# Point mutations in a nanobody modelled against a DUF4399 domain

## The starting design

The starting design is a nanobody (VHH) that sits against a DUF4399 domain-containing protein from the Terrabacteria group, touching it with all three CDR loops.

Target sequence: MVTIVEPTPNEVVTGSSVHVVLTLQNAKIVAQTTTNIRPDEGHIHLYVDNVLYSMNYQLEQDLPVHPGTYVLKAEFVAADHAPFSPRVLSPEVVFVVH

Starting nanobody sequence: EVQLVESGGGLVQAGGSLGLSCSASGLDFNEFIFGWYRQAPGKQREFVARIAGLRYTEYADTVKGRFTISRDNAKNTVYLQMNSLKPEDTAVYYCSSVDPRLREYWGQGTLVTVSS

The predicted pose of the binder on its target:
Amino acid sequence: MVTIVEPTPNEVVTGSSVHVVLTLQNAKIVAQTTTNIRPDEGHIHLYVDNVLYSMNYQLEQDLPVHPGTYVLKAEFVAADHAPFSPRVLSPEVVFVVH
Amino acid sequence: EVQLVESGGGLVQAGGSLGLSCSASGLDFNEFIFGWYRQAPGKQREFVARIAGLRYTEYADTVKGRFTISRDNAKNTVYLQMNSLKPEDTAVYYCSSVDPRLREYWGQGTLVTVSS
Repeated sequence: MVTIVEPTPNEVVTGSSVHVVLTLQNAKIVAQTTTNIRPDEGHIHLYVDNVLYSMNYQLEQDLPVHPGTYVLKAEFVAADHAPFSPRVLSPEVVFVVH
Repeated sequence: EVQLVESGGGLVQAGGSLGLSCSASGLDFNEFIFGWYRQAPGKQREFVARIAGLRYTEYADTVKGRFTISRDNAKNTVYLQMNSLKPEDTAVYYCSSVDPRLREYWGQGTLVTVSS
């Protein structure tokens, strides 16, 4: 299970960057791309406004921002970058930048 | 089946402009990060531009300020607008995805020739 814990839903953020923090349960990050697929090993794809922004091997990253509304979604994917079946998606988080 | 098809190359005079297109099919366009690379005769392929999300762009220093990458999710297409072209921009231009699940796209590419 993957969840976005920062930013929080409907949070108002100021500045040019937001710190994105995820939690991952019953799984772990593996940094190496491999075809030896295990159901509890993988990494994170972060979507900004429903378009892939980054592939990340950590549970934290900074997202550059400008004033506006943002929608975040995270996915835990297999070590070969393929989605699991069913897909392991976080709830969407909306936040606003002033 | 995933396909990336480049178009828009041609001959242009120095100082001119040219727009390239990359049509993507067989994939969920929003799940991939796209970029442009180029290869001049006798040189290694080099990075030109990348777009992540809707508008997070990165450029090689040699093209920054002159080239613009963009995407149109309704048309599953990535663009490279090239302005103020120089003879050293002469190369075969390749569209690519950074997703390791895709084979590196080395098919036709599109040739851009900038004459002085």

Residues are numbered sequentially along each chain, not by an antibody scheme. The structures and binding effects described here are computed, and none has been measured.

CDR1 and CDR2 meet a largely hydrophobic strand of the target that includes V51, L52 and Y53. The binder's N30 and G53 both form backbone hydrogen bonds with target L52. To one side, binder E31 pairs with target R87, and to another, binder Y56 reaches target L63 and P64. CDR3 lies against the target loop spanning D80 to A82.

Each trial makes one mutation in the binder and is compared with the working design, the best one up to that point.

## Trial 1: R101M

R101 in CDR3 lies along target D80, H81 and A82 and hydrogen-bonds to the H81 backbone. With methionine in its place, predicted affinity falls sharply, and the variant cannot be placed reliably on the target. Methionine is long and flexible but has no hydrogen-bond donor in its side chain, so the arginine's polar tip probably matters.

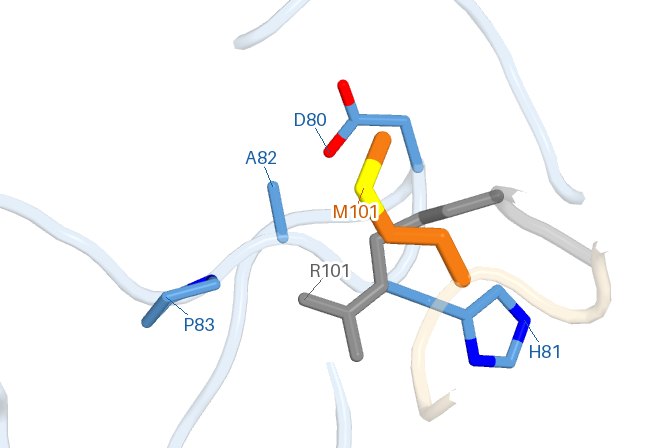
R101M beside target D80, H81, A82 and P83, with the old side chain in gray, the new one in orange and target residues in blue. Throughout, dashed lines are the polar contacts of just the one model drawn; a bond that most other predictions lack is treated as absent in the text.

## Trial 2: P100D

The neighbouring CDR3 residue, P100, rests against target H81. The aspartate variant ranks far worse and has no dependable binding mode. Losing the proline ring may loosen the loop, and a carboxylate is costly to shield from water at an interface.

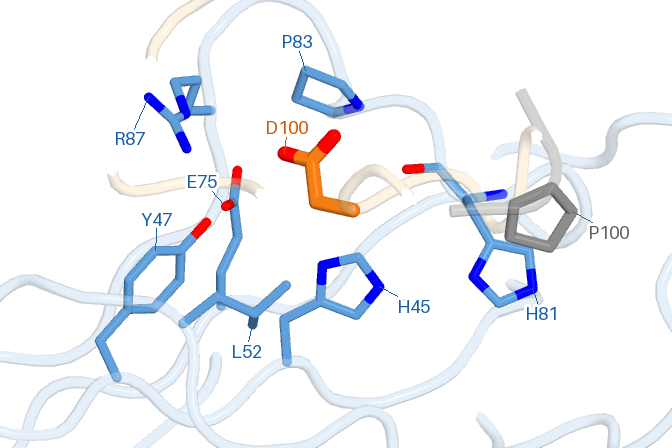
P100D overlaid on the earlier pose, near target H45, L52 and H81.

## Trial 3: I33V

I33 in CDR1 makes a hydrophobic contact with target L52. Valine is only one carbon smaller, yet the variant is predicted to bind much more weakly, and its position on the target is uncertain. The full length of isoleucine may be needed to fit snugly against the leucine.

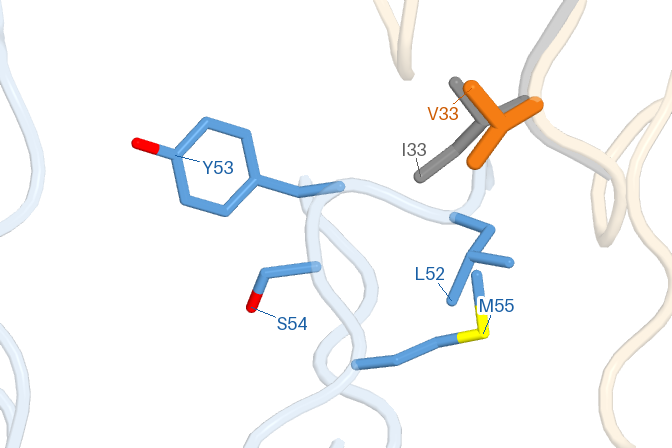
I33V overlaid on the earlier pose, with target L52, Y53, S54 and M55.

## Trial 4: Y56F

Y56 in CDR2 touches target Y53, L63 and P64 and hydrogen-bonds to the P64 backbone. Phenylalanine ranks far worse, yielding no trustworthy model of the complex. Since it keeps the ring and lacks only the hydroxyl, the likely cost is that hydrogen bond.

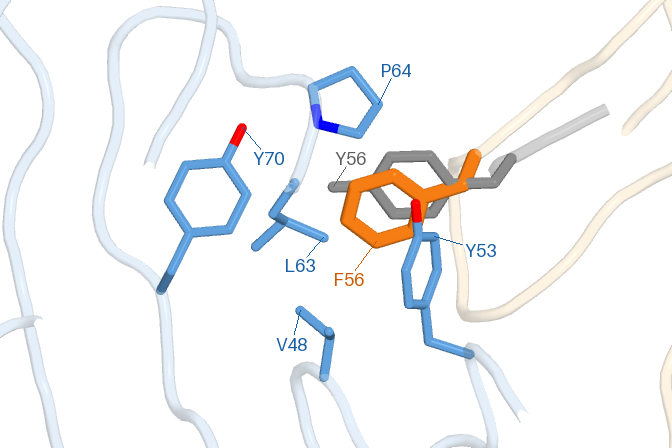
Y56F among target V48, Y53, L63, P64 and Y70.

## Trial 5: I33P

Proline now replaces the CDR1 isoleucine that contacts target L52. Predicted affinity falls steeply, and no clear placement emerges. Like valine, proline offers less hydrophobic reach. It also removes a backbone NH and could distort the end of the loop.

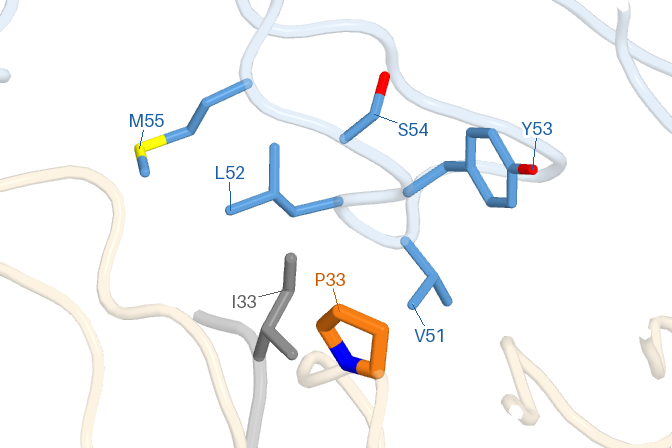
I33P next to the target stretch from V51 to M55.

## Trial 6: E31I

E31 in CDR1 leans on target Y47 and forms a salt bridge with target R87. The isoleucine variant is predicted to bind far more weakly, and how it would dock is unresolved. A hydrocarbon side chain could still touch the tyrosine, but it offers the arginine no charged partner, which plausibly explains the loss.

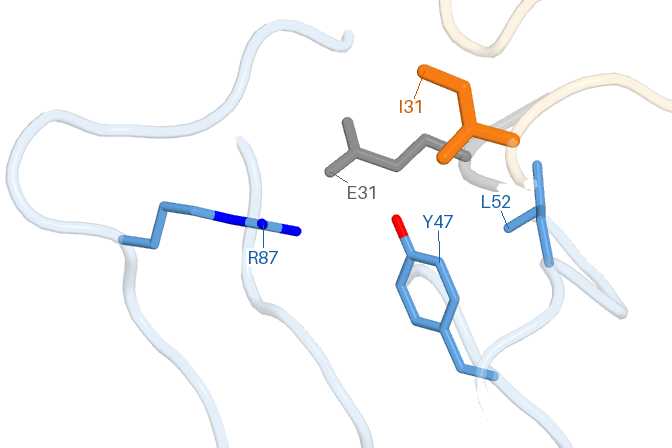
E31I with target Y47, L52 and R87.

## Trial 7: R55Y

R55 in CDR2 only grazes target D49 and Y70. Tyrosine here ranks far worse and leaves the binding mode in doubt. Such light contacts do not explain so large an effect, although the positive charge may attract D49 without a close pairing.

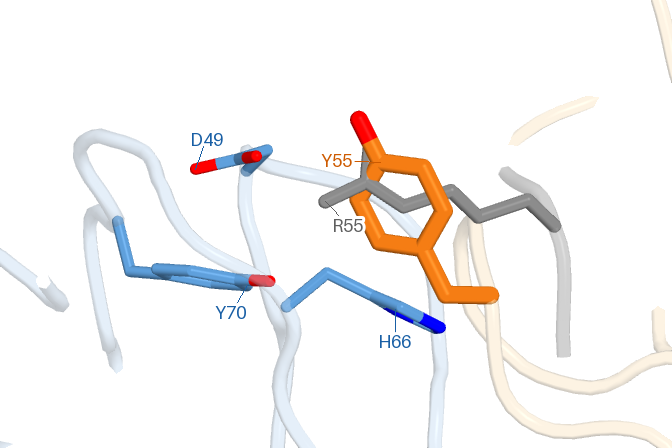
R55Y near target D49, H66 and Y70.

## Trial 8: L54E

L54 in CDR2 sits against target V51. Substituting glutamate brings a large fall in predicted affinity, with no reliable complex to inspect. The mutation trades a hydrophobic pairing for a charge that valine cannot satisfy, and nearby target D49 may repel it as well.

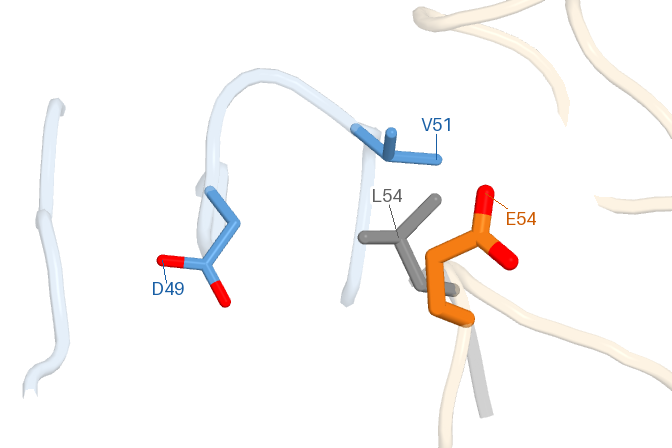
L54E overlaid on the earlier pose, beside target D49 and V51.

## Trial 9: I33T

Threonine takes the place of I33, the CDR1 partner of target L52. This variant ranks far worse and finds no convincing fit. It is branched like isoleucine but shorter and more polar. Together with valine and proline, it suggests that the position tolerates little loss of hydrophobic bulk.

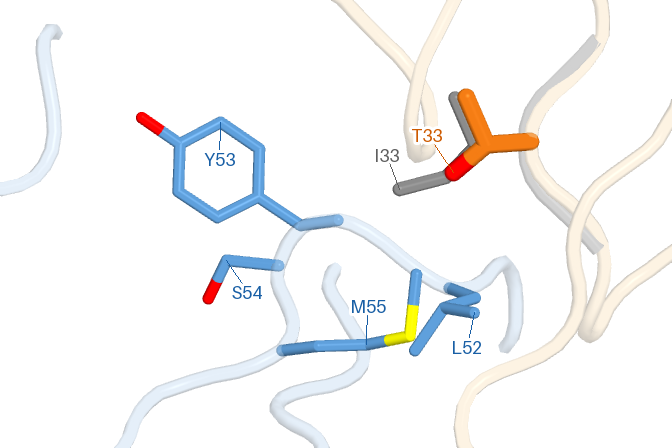
I33T overlaid on the earlier pose, facing target L52, Y53, S54 and M55.

## Trial 10: E31F

Phenylalanine replaces the CDR1 glutamate that touches target Y47 and pairs with target R87. Much weaker binding is predicted, and the geometry of the complex is uncertain. An aromatic ring can in principle stack with tyrosine or arginine, but here it appears no better than isoleucine at standing in for the salt bridge.

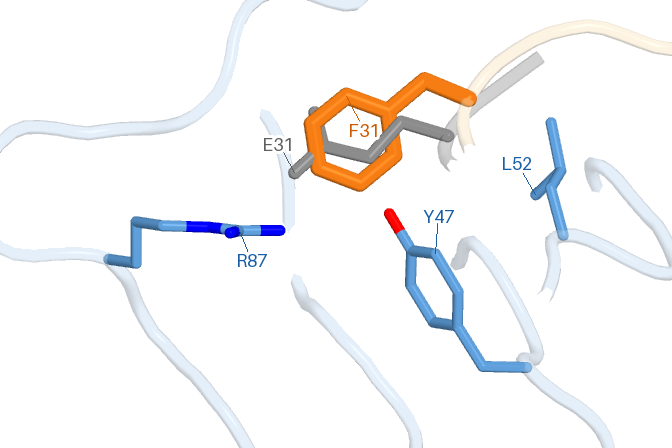
E31F alongside target Y47, L52 and R87.

## Trial 11: N30D

N30 in CDR1 touches target V51 and shares a backbone hydrogen bond with target L52. With aspartate, the design ranks far worse and cannot be positioned with confidence. The two side chains are nearly the same shape, and either residue could make the backbone bond. The new charge or the lost amide NH2 is therefore the probable cause.

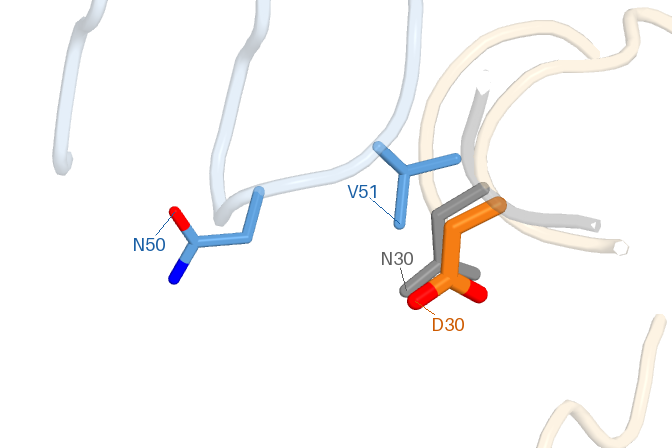
N30D beside target N50 and V51.

## Trial 12: F32M

F32 in CDR1 has only marginal contact with target L52. On changing it to methionine, predicted affinity falls a long way, and no dependable arrangement is found. The interface contacts do not account for this. The ring may instead support CDR1 from within the nanobody.

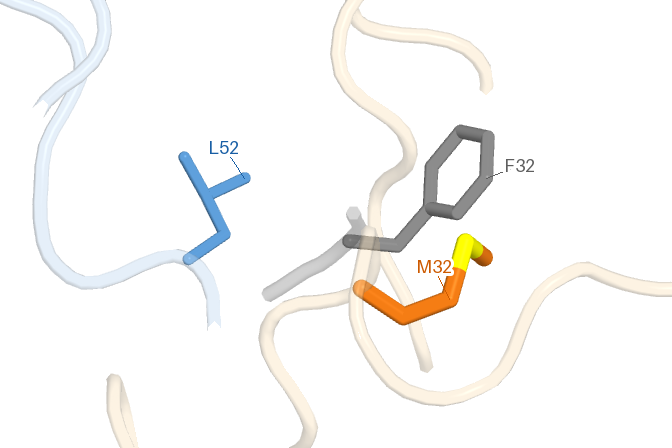
F32M near target L52.

## Trial 13: N30L

Leucine is tried at N30, which borders target V51 and bonds to target L52 through its backbone. The variant is predicted to bind much more weakly, with no credible docking. Although leucine might seem a natural partner for valine, it shares aspartate's lack of a side-chain amide. That group may help hold the loop in shape.

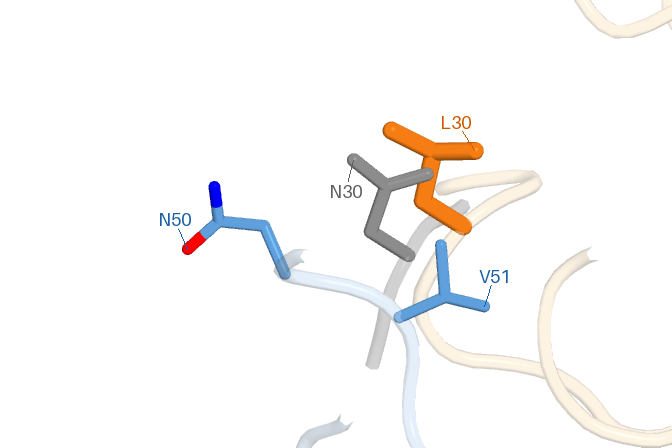
N30L with target N50 and V51.

## Trial 14: R101Y

Tyrosine replaces R101, which runs along target D80 to A82 and hydrogen-bonds to the H81 backbone. It ranks far worse, and its placement is unreliable. Unlike methionine, tyrosine can donate a hydrogen bond, but its rigid, uncharged ring probably cannot reproduce the arginine's fit.

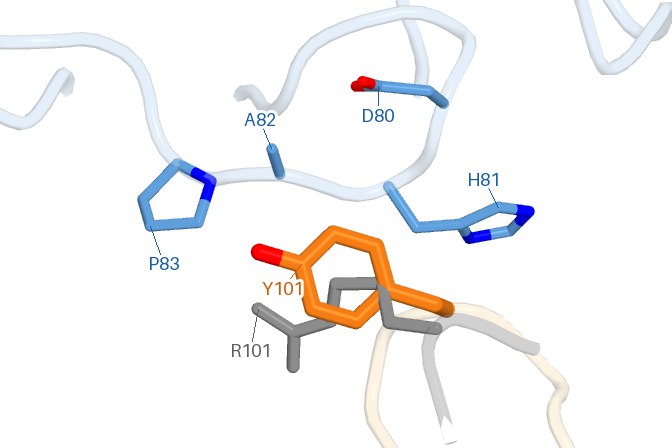
R101Y against target D80, H81, A82 and P83.

## Trial 15: V98T

V98 in CDR3 just brushes target M55. With threonine, predicted affinity rises, and V98T becomes the working design. T98 touches M55 as lightly as valine did, while binder P100 gains a contact with target T33. Swapping a methyl for a hydroxyl may subtly reposition CDR3, though the contacts at position 98 itself do not explain the gain.

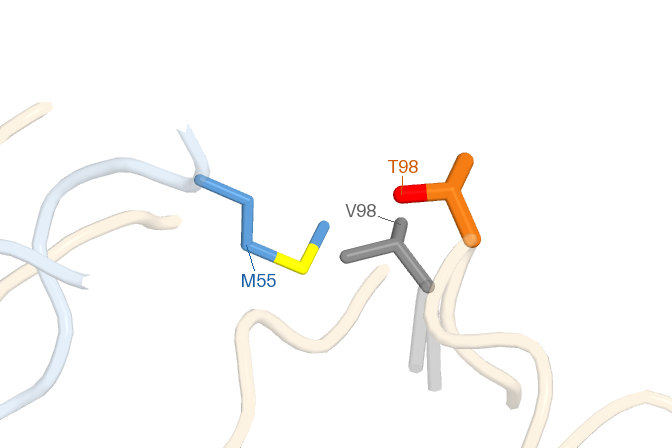
V98T next to target M55.

## Trial 16: G53A

G53 in CDR2 forms a backbone hydrogen bond with target L52. Alanine ranks far worse than the working design and gives no well-defined complex. Where two backbones approach this closely, even a methyl group may be too much. Glycine may also allow a loop conformation that alanine disfavors.

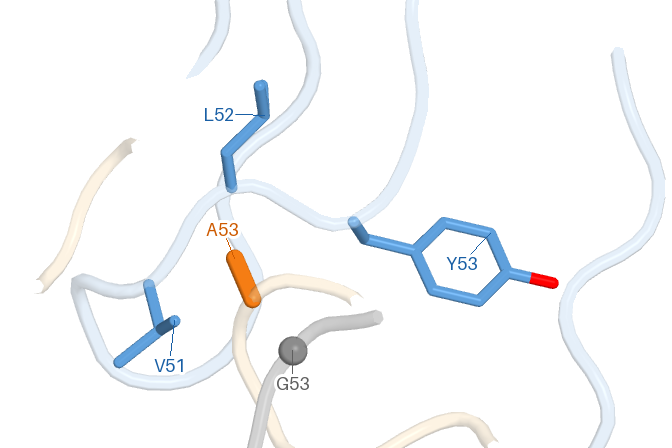
G53A overlaid on the earlier pose, with target V51, L52 and Y53.

## Trial 17: P100F

In the working design, P100 contacts target T33 and H81. The phenylalanine variant is predicted to bind more weakly and is not kept.

F100 touches target H45, L52, S54, M55 and H81, and its backbone hydrogen-bonds to H81. Elsewhere, binder R55 gains a salt bridge with target D49. Binder E31 gains a hydrogen bond to target Y47 but also comes close to the like-charged target E75. That repulsion may offset the broader contact, and, as with aspartate, the loop probably suffers from losing proline's rigidity.

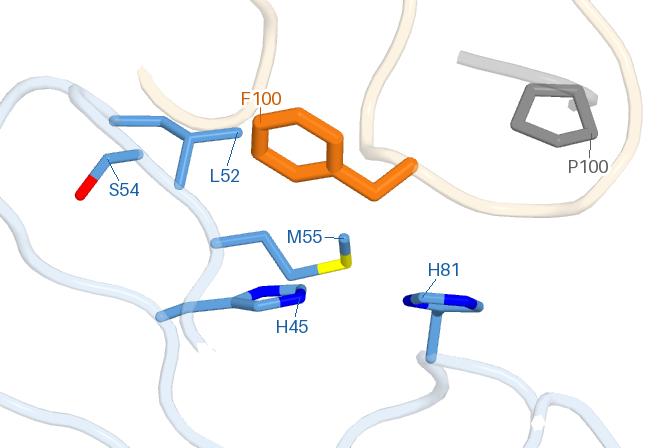
P100F with the old binder overlaid on the new pose, among target H45, L52, S54, M55 and H81.

## Trial 18: R101T

R101 in the working design touches target H81 and A82 and hydrogen-bonds to the H81 backbone. Threonine causes a large fall in predicted affinity.

T101 still touches H81 and makes a hydrogen bond to it, but no longer reaches A82. Binder L102 gains a contact with H81, while binder P100 loses its contacts with target T33 and H81. CDR3 thus appears to shift. All three replacements at position 101 suggest a need for arginine's combination of reach and a charged, hydrogen-bonding tip.

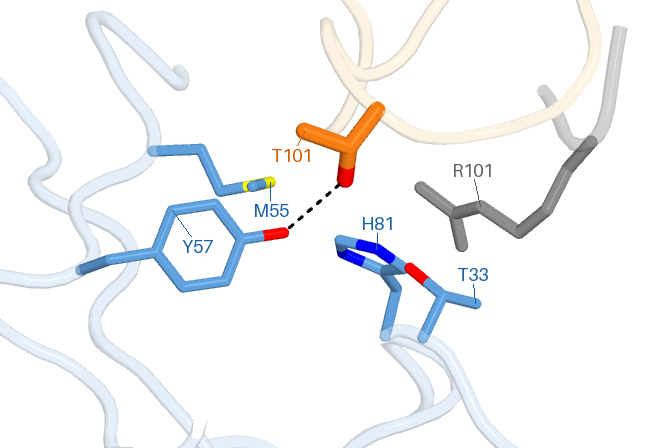
R101T with the old binder overlaid on the new pose, near target T33, M55, Y57 and H81.

## Trial 19: D99P

D99 in CDR3 makes only glancing contact with target H45, M55 and H81. The proline variant is predicted to bind more tightly and becomes the working design, retaining V98T.

P99 fits against target M55 and H81, although binder P100 gives up its contact with target T33. A nonpolar ring probably suits the methionine and the histidine ring better than a poorly engaged carboxylate does. Consecutive prolines may also stiffen CDR3 in a useful shape.

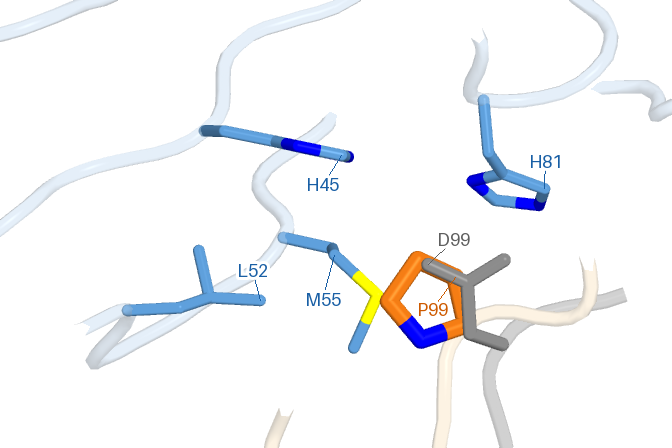
D99P with target H45, L52, M55 and H81.

## The final design

The best design overall carries V98T and D99P, both in CDR3. It ranks far better than the starting design, and its interface is predicted with confidence.

Final nanobody sequence: EVQLVESGGGLVQAGGSLGLSCSASGLDFNEFIFGWYRQAPGKQREFVARIAGLRYTEYADTVKGRFTISRDNAKNTVYLQMNSLKPEDTAVYYCSSTPPRLREYWGQGTLVTVSS

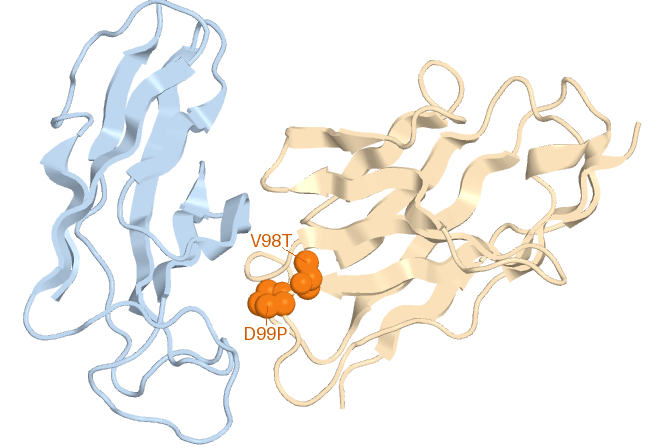
The final complex, with the target in pale blue, the binder in pale orange and the mutated side chains as orange spheres.

## What this target wants from a binder

The predictions favor a binder that meets the target's V51 to Y53 strand with both backbone hydrogen bonds and close-fitting side chains. In the binder, N30 and G53 supply the backbone bonds, apparently requiring a neutral amide and a glycine respectively. Hydrophobic I33 and L54 cover target L52 and V51. Binder A52 touches target Y53 but remains untested.

Around this strand, the models favor specific polar partners: an acidic side chain at binder position 31 for target R87, tyrosine with its hydroxyl at position 56 for the target P64 backbone, and arginine at position 101 for the target H81 loop. Near target M55 and H81, they prefer a compact, probably rigid CDR3 with T98, P99 and P100.

The changes to avoid, on these predictions, are shrinking binder I33, enlarging G53, removing the three polar partners, and placing acidic residues at binder positions 30, 54 or 100. A bulky ring at position 100 adds contacts yet lowers predicted affinity. Light contact is also no guarantee that a position is free to change: both gains come from such positions, but replacing binder F32 or R55 is predicted to cost a great deal.